# Reading the interface of a minibinder with the Lj965 prophage protein

The target is the Lj965 prophage protein from Bacillaceae, or possibly one domain of it: MLTQEEANVFINSLKRLLSEPSLEFPNPGKKLMLECKDGKNNKYAIDIVRGRQKPSKATYQTRYNKATVLIRVDIDGPPHDNPDGEEIPCPHIHIYREGFEDKWAYPLDKEMATKSEDLIQVLIDFLAYNNISNMHEINIQGGDLLDGS

The starting binder is a three-helix design of 63 residues: DEDDLTEEELEIMRVMAESMAEFAKKNGRGGSDWFERFLNRFKNMSEESKKELIKEYEKLLKQ

Predicted complex (target, then binder):
Amino acid sequence: MLTQEEANVFINSLKRLLSEPSLEFPNPGKKLMLECKDGKNNKYAIDIVRGRQKPSKATYQTRYNKATVLIRVDIDGPPHDNPDGEEIPCPHIHIYREGFEDKWAYPLDKEMATKSEDLIQVLIDFLAYNNISNMHEINIQGGDLLDGS
Amino acid sequence: DEDDLTEEELEIMRVMAESMAEFAKKNGRGGSDWFERFLNRFKNMSEESKKELIKEYEKLLKQ
Repeated sequence: MLTQEEANVFINSLKRLLSEPSLEFPNPGKKLMLECKDGKNNKYAIDIVRGRQKPSKATYQTRYNKATVLIRVDIDGPPHDNPDGEEIPCPHIHIYREGFEDKWAYPLDKEMATKSEDLIQVLIDFLAYNNISNMHEINIQGGDLLDGS
Repeated sequence: DEDDLTEEELEIMRVMAESMAEFAKKNGRGGSDWFERFLNRFKNMSEESKKELIKEYEKLLKQ
């Protein structure tokens, strides 16, 4: 279990992806896990999971030490009930809170500007939210990777 | 102004923004505000989080 101070440090740390140069964006019902490290060799996993029955449904999350969820973005899923009883519509972002794990969610647009209907744009914005420093080394395949140019 | 970011802090934000801009462009997405987005996020960090980010980034820059 992390203190809030520890979790905030890990959420905001400068991270480098350890993934291969080419990544396949998941097809519906599939998932992808990316590994990254910060400068103190703390390890993180970034998970992207797509819904099988609903291709627009997706979850993007970051785990500390492959276990503790620090942040999680949900796209086109059900609303979430916070511990205080407030219902938070999707899209929303869960942020680790000491004593509550990932049970607290917030409207996504309060934390992250994105186009939630474009799952590649969400990935790009999520990686930026995680302070990933080496994106120029990575290529994403699949999804809507081509514009009209 | 003494609340302005240092040159080092600005350079860190530029490097991060350039990396994301290149990545977004490769994937057919525009985004001309990456520097501002990273800058705003940095300004909203606690002072301890700011120090840790700079410390870790300085190690990477000096290799």

The binder's first helix lies against a hydrophobic patch formed by target I124, L127, A128, M135 and I140. Its second helix shares that patch and reaches target D125, Y129 and N12, while its third meets the target loop residues L14 and K40.

Every structure and outcome here comes from computation, not measurement. Each variant is made from the best design so far, called the parent sequence, and compared with it. Mutations always belong to the binder.

## I12F

Does I12F improve predicted binding to the target? Yes, greatly. In the first helix, isoleucine has no steady partner, whereas phenylalanine rests against target L14. The larger ring plausibly spans a gap to this hydrophobic side chain. Binder M16, E48 and K59 also gain contacts, and the variant becomes the parent sequence.

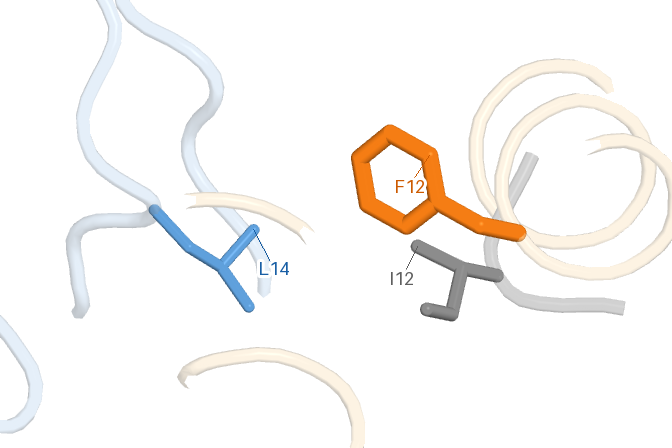
I12F beside target L14, with the old side chain gray, the new one orange and the target's residues blue. Here and below, any dashes link polar atoms that lie close in one sampled model; the discussion ignores those that don't recur across predictions.

## F38M

Does F38M confer improved recognition in the model? No, recognition worsens. F38, in the second helix, sits against target A128, while methionine only grazes target N131. Binder W34 also loses target I124. A flexible chain may cover the small alanine less well than a broad ring, and F38 stays.

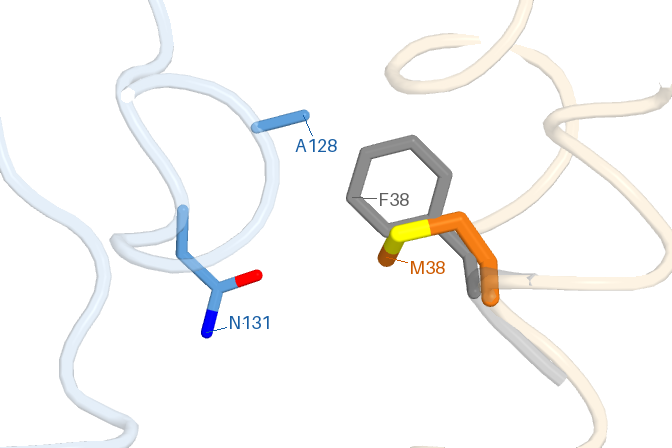
F38M with target A128 and N131.

## E48P+L53I+E56D

Up, down or flat: where does E48P+L53I+E56D send predicted binding? Far down. In the third helix, position 48 loses target E5 and V9, and position 53 loses target L14. The shorter D56 meets target G39, giving up S13 and a hydrogen bond to the L14 backbone. The binder shifts as well. Releasing target L14 may be costly, and proline may disturb the helix, but these effects cannot be separated.

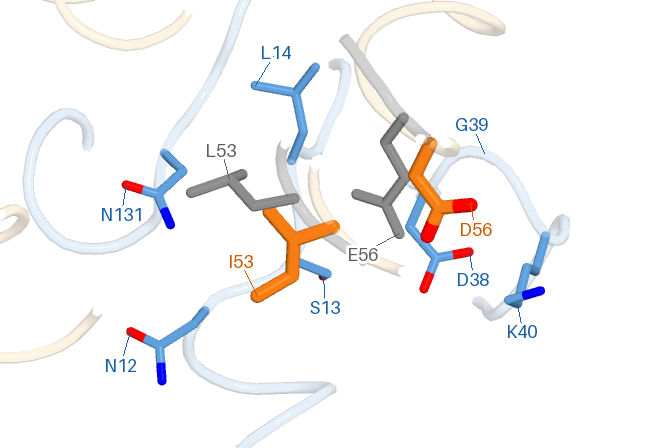
E56D and L53I among target N12, S13, L14, G39 and N131.

## M45T

Does M45T weaken or strengthen computed binding? It weakens it sharply. M45, in the loop before the third helix, lies against target N12, which the short, branched threonine scarcely reaches. Binder E48 also loses target V9. Reach seems to matter here, although these modest contact changes hardly explain so large a drop.

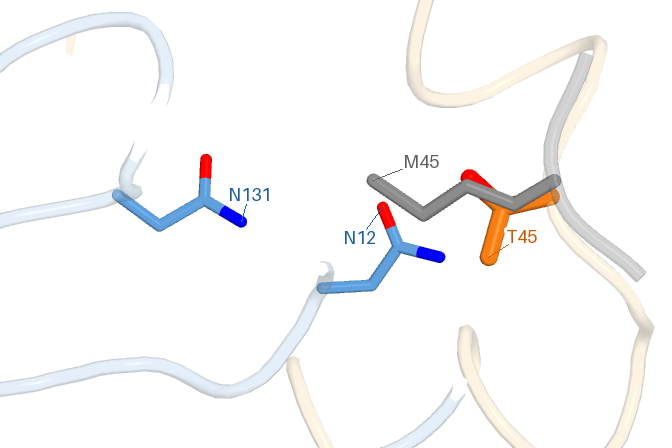
M45T near target N12 and N131.

## M16Q+M20A

Is M16Q+M20A expected to improve binding? Yes. M16 lies against target L14, N131 and S133, which glutamine only brushes. A20 keeps target M135 but gives up I124 and A128. Meanwhile, binder S19 gains a hydrogen bond to target H136, and binder S19 and E22 both settle against that histidine. Removing bulk may let the first helix seat better. Both mutations are carried forward, with neither credited alone.

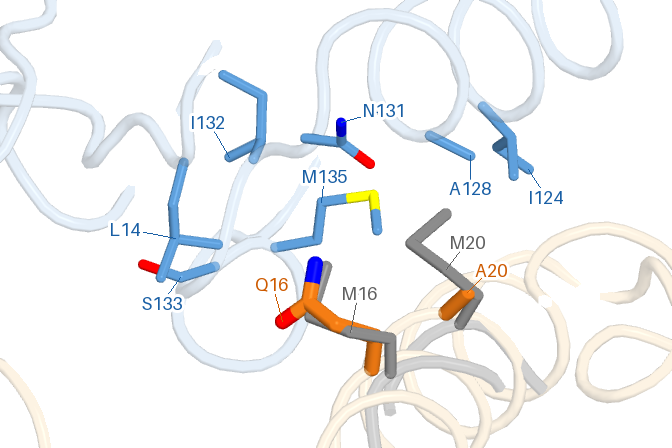
M16Q and M20A with target L14, I124, A128, N131, S133 and M135.

## E56Q

Does E56Q give better predicted recognition? No, recognition is essentially unaffected. Glutamate already touches target L14. The uncharged glutamine keeps that contact, hydrogen bonds to the same residue's backbone and reaches target S13. Extra contacts need not bring a net gain, perhaps because polar groups must shed water to make them. The parent sequence stands.

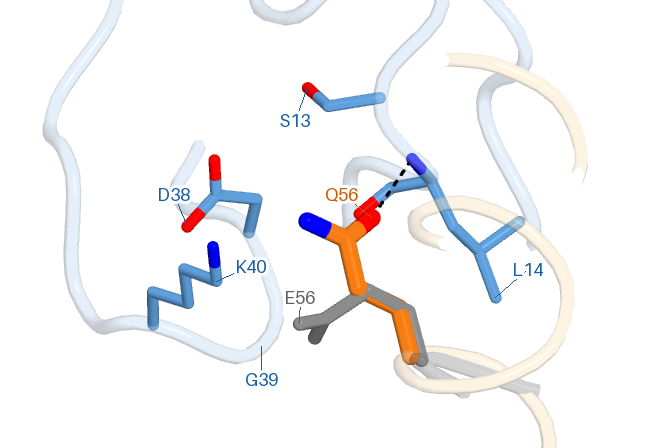
E56Q beside target S13, L14, D38, G39 and K40.

## E48G

Is modelled binding up, down or flat with E48G? Flat. E48 leans on target V9 but also sits near the like charge of target E5, and glycine keeps no steady contact. Lost packing and relieved repulsion may cancel, or both may be minor. E48 is retained.

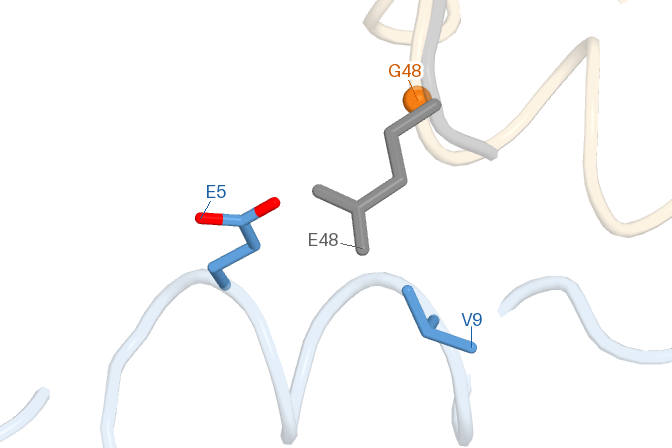
E48G with target E5 and V9.

## A24R+E56L

Is A24R+E56L predicted to weaken or strengthen binding? To weaken it severely. In the parent sequence, A24 meets target I124 and E56 meets target L14. The variant cannot be placed reliably on the target, so its contacts are unknown. A long, charged arginine may not fit against the hydrophobic patch, but the leucine could also contribute.

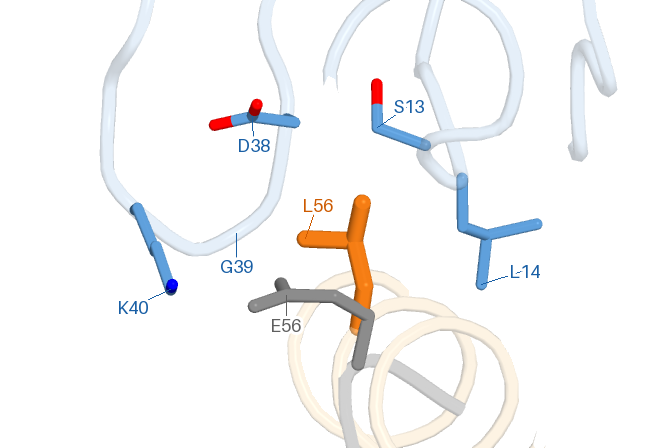
E56L near target S13, L14 and K40, with the variant laid onto the earlier design's pose.

## F23L+R37K+E56Q

Does F23L+R37K+E56Q improve computed binding? Yes. L23 keeps the hydrophobic contacts with target I124, M135, I138 and I140, while releasing L127 and H136. K37 preserves the salt bridge to target D125 but loses arginine's hydrogen bond to the target A113 backbone. Q56 again adds target S13 and a bond to the L14 backbone.

Elsewhere, binder S19 gains a hydrogen bond to the target M135 backbone, and binder S49 to target N12. Since E56Q alone is neutral, the gain probably involves the other mutations or the combination. All three enter the parent sequence.

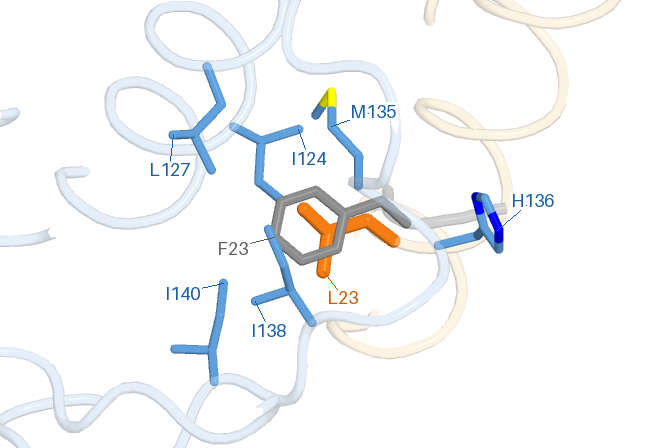
F23L among target I124, L127, M135, H136, I138 and I140.

## W34Y+L53I

Does W34Y+L53I confer improved recognition in the prediction? No, recognition is about the same. W34 covers target I124, D125 and A128. Tyrosine keeps target A128 and hydrogen bonds to Q121 and D125, apparently a fair exchange of packing for polar contacts. I53 touches target L14 and N131 as leucine does. Neither mutation is kept.

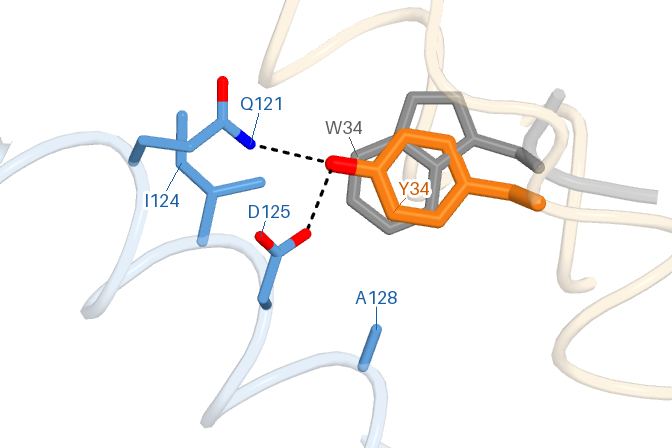
W34Y with target Q121, I124, D125 and A128.

## W34Y+Y57F

Up, down or flat: how does W34Y+Y57F affect expected binding? Flat. Y34 makes the same exchange as before, and position 57 only skims target L14, with or without its hydroxyl. Binder F12 loses its hold on target L14 at no evident net cost, which cautions against explaining the I12F gain by that contact alone. The parent sequence is unchanged.

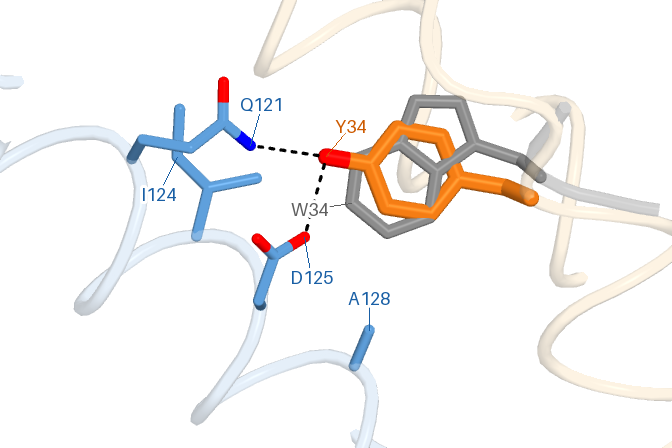
W34Y in this variant, beside target Q121, I124, D125 and A128.

## R29Y+L53T

Does R29Y+L53T weaken or strengthen modelled binding? It weakens it. The loop residue R29 forms a salt bridge with target D118 and lies against I120. Tyrosine replaces the bridge with a hydrogen bond and spreads onto target Q121 and I124. The smaller, polar T53 loses leucine's packing against target L14 and N131. Either the missing charge or the thinner hydrophobic cover could outweigh the new contacts.

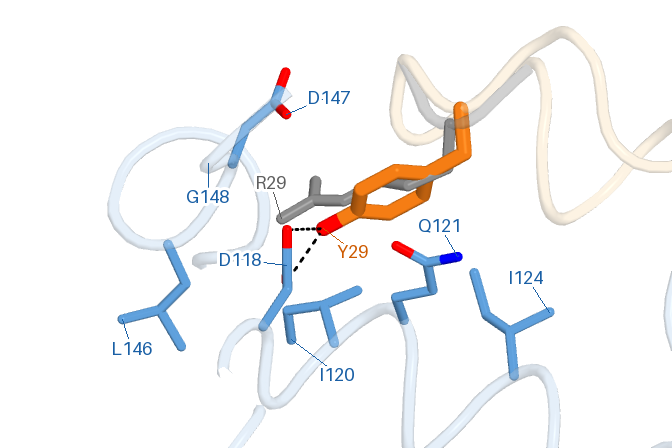
R29Y with target D118, I120, Q121 and I124.

## R41K

Does R41K improve predicted binding? No, it is roughly neutral. R41, in the second helix, hydrogen bonds to target N12 and the Y129 backbone. Lysine loses these bonds but still lies along target Y129. The bonds therefore look dispensable when a long, positive side chain remains. The parent sequence keeps R41.

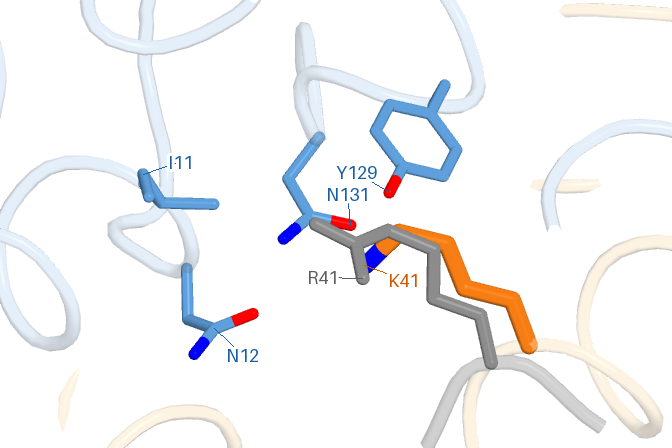
R41K near target I11, N12, Y129 and N131.

## M45A+L53I+K59E

Does M45A+L53I+K59E bring better computed recognition? No, recognition worsens greatly. A45 hardly reaches target N12, and I53 moves from target L14 and N131 to N12. Position 59 has no steady partner with either charge. Binder Q16 and S49 also lose hydrogen bonds to the target. Given M45T, the loss of methionine is a reasonable suspect, though this variant does not isolate it.

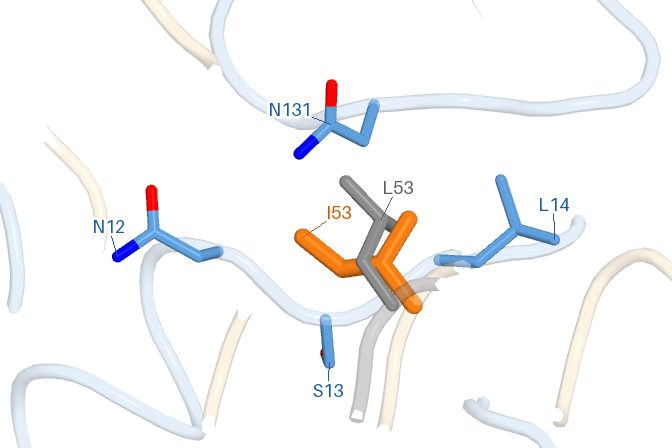
L53I with target N12, S13, L14 and N131.

## R29A+R41K+E52I

Does predicted binding go up, go down or stay flat with R29A+R41K+E52I? Down, steeply. No trustworthy arrangement of the complex emerges, so only the old contacts can guide us. Alanine and isoleucine cannot form the salt bridges that R29 makes with target D118 and E52 makes with target K40. Since R41K alone is tolerated, losing one or both charge pairs is the likelier cause.

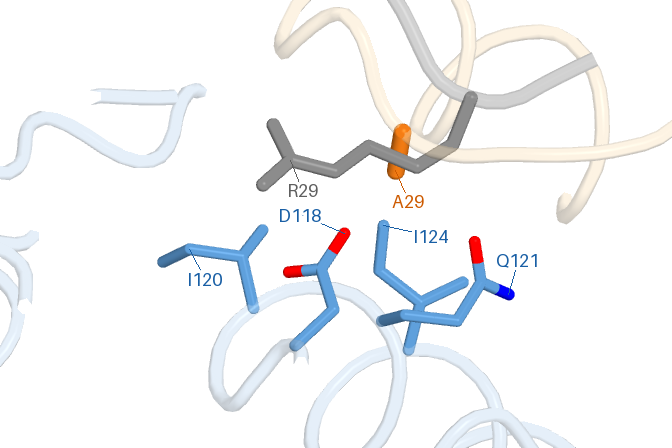
R29A with target D118, I120, Q121 and I124.

## R41K+Y57F

Does R41K+Y57F weaken or strengthen expected binding? Neither, it holds steady. K41 again stays against target Y129 without arginine's hydrogen bonds, and F57, like tyrosine, only brushes target L14. Binder L60 arrives at that leucine as binder F12 leaves, possibly compensating. The variant is not carried forward.

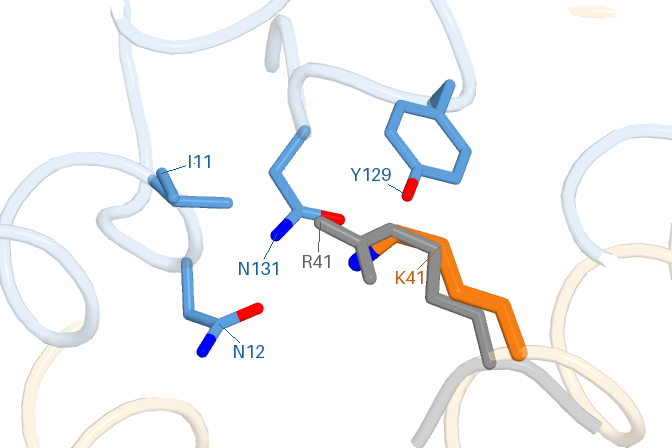
R41K in this variant, beside target I11, N12, Y129 and N131.

## K26I+F38L+Y57Q

Does K26I+F38L+Y57Q improve binding in the model? No, it makes it much worse. K26 hydrogen bonds to target N139 and the backbones of H136 and I138, whereas the nonpolar isoleucine merely rests on target H136. L38 loses target A128, as M38 does. Q57 gains closer contact with target L14, but the binder shifts, and its Q16 and S19 lose bonds to the target backbone. Both K26I and F38L are plausible causes.

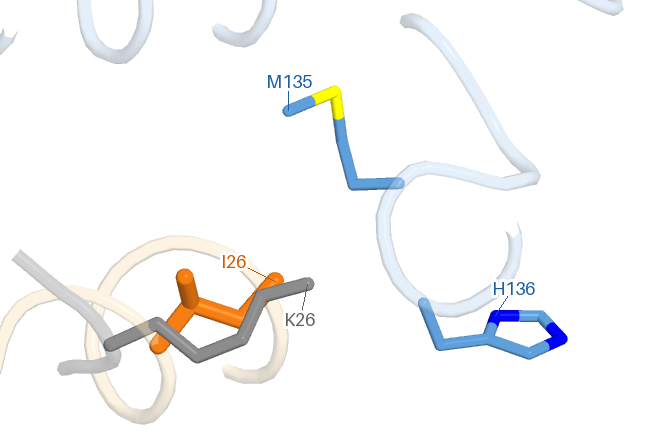
K26I near target M135 and H136, with the old binder laid onto the new pose.

## N27S+R41K

Does N27S+R41K confer improved predicted recognition? No, there is little change. N27, at the end of the first helix, touches target I140, while the shorter serine only grazes target I120, I124 and I140. K41 again keeps target Y129 and drops the hydrogen bonds. The asparagine's contact seems to contribute little, and the parent sequence stands.

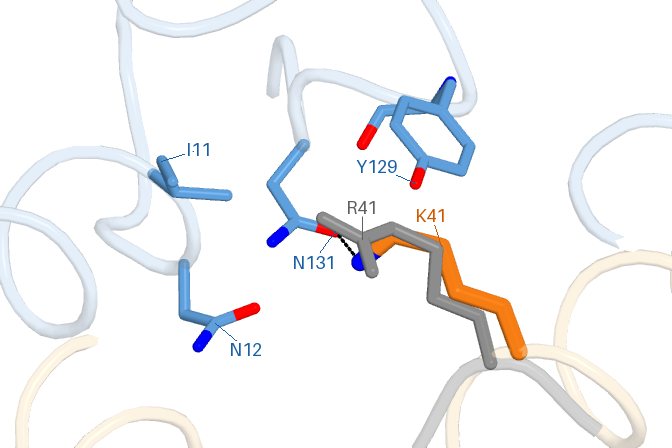
R41K with target I11, N12, Y129 and N131.

## What this target wants from a binder

The best design carries I12F+M16Q+M20A+F23L+R37K+E56Q and is predicted to bind far better than the start, with a confidently modelled interface: DEDDLTEEELEFMRVQAESAAELAKKNGRGGSDWFEKFLNRFKNMSEESKKELIKQYEKLLKQ

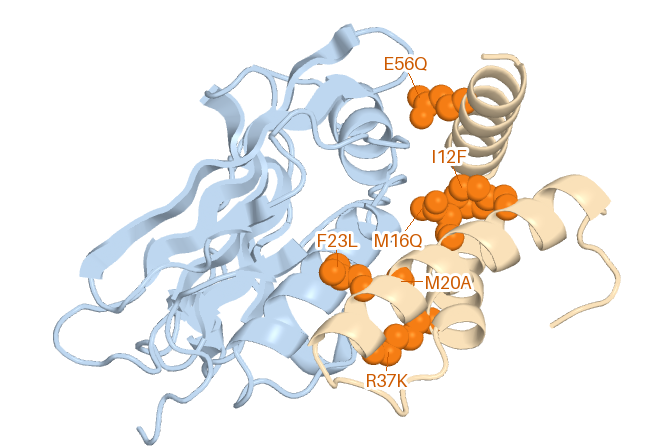
The whole final complex, with the target pale blue, the binder pale orange and side chains that differ from the start as orange spheres.

The predictions favor compact nonpolar side chains on the first helix, A20, L23 and A24, against the target patch around I124, M135 and I140. Beside them, the polar binder residues Q16, S19 and K26 hydrogen bond to the target stretch from I132 to N139, largely through its backbone. Over target A128, the favored binder residues are aromatic: phenylalanine at 38 and tryptophan or tyrosine at 34.

Around target N12 and L14, the predictions favor binder F12, the long M45 and a hydrophobic residue at 53. Complementary charges complete the site, with binder R29, K37 and E52 facing target D118, D125 and K40, respectively. Lysine at binder position 41, glycine at 48, serine at 27 and phenylalanine at 57 appear tolerated without benefit.

The clearest mutations to avoid are M45T and F38M, each unfavorable alone. Evidence from combined mutations also argues, less directly, against removing the salt bridges, putting a bulky charge at binder position 24, making position 26 nonpolar or drawing the third helix away from target L14.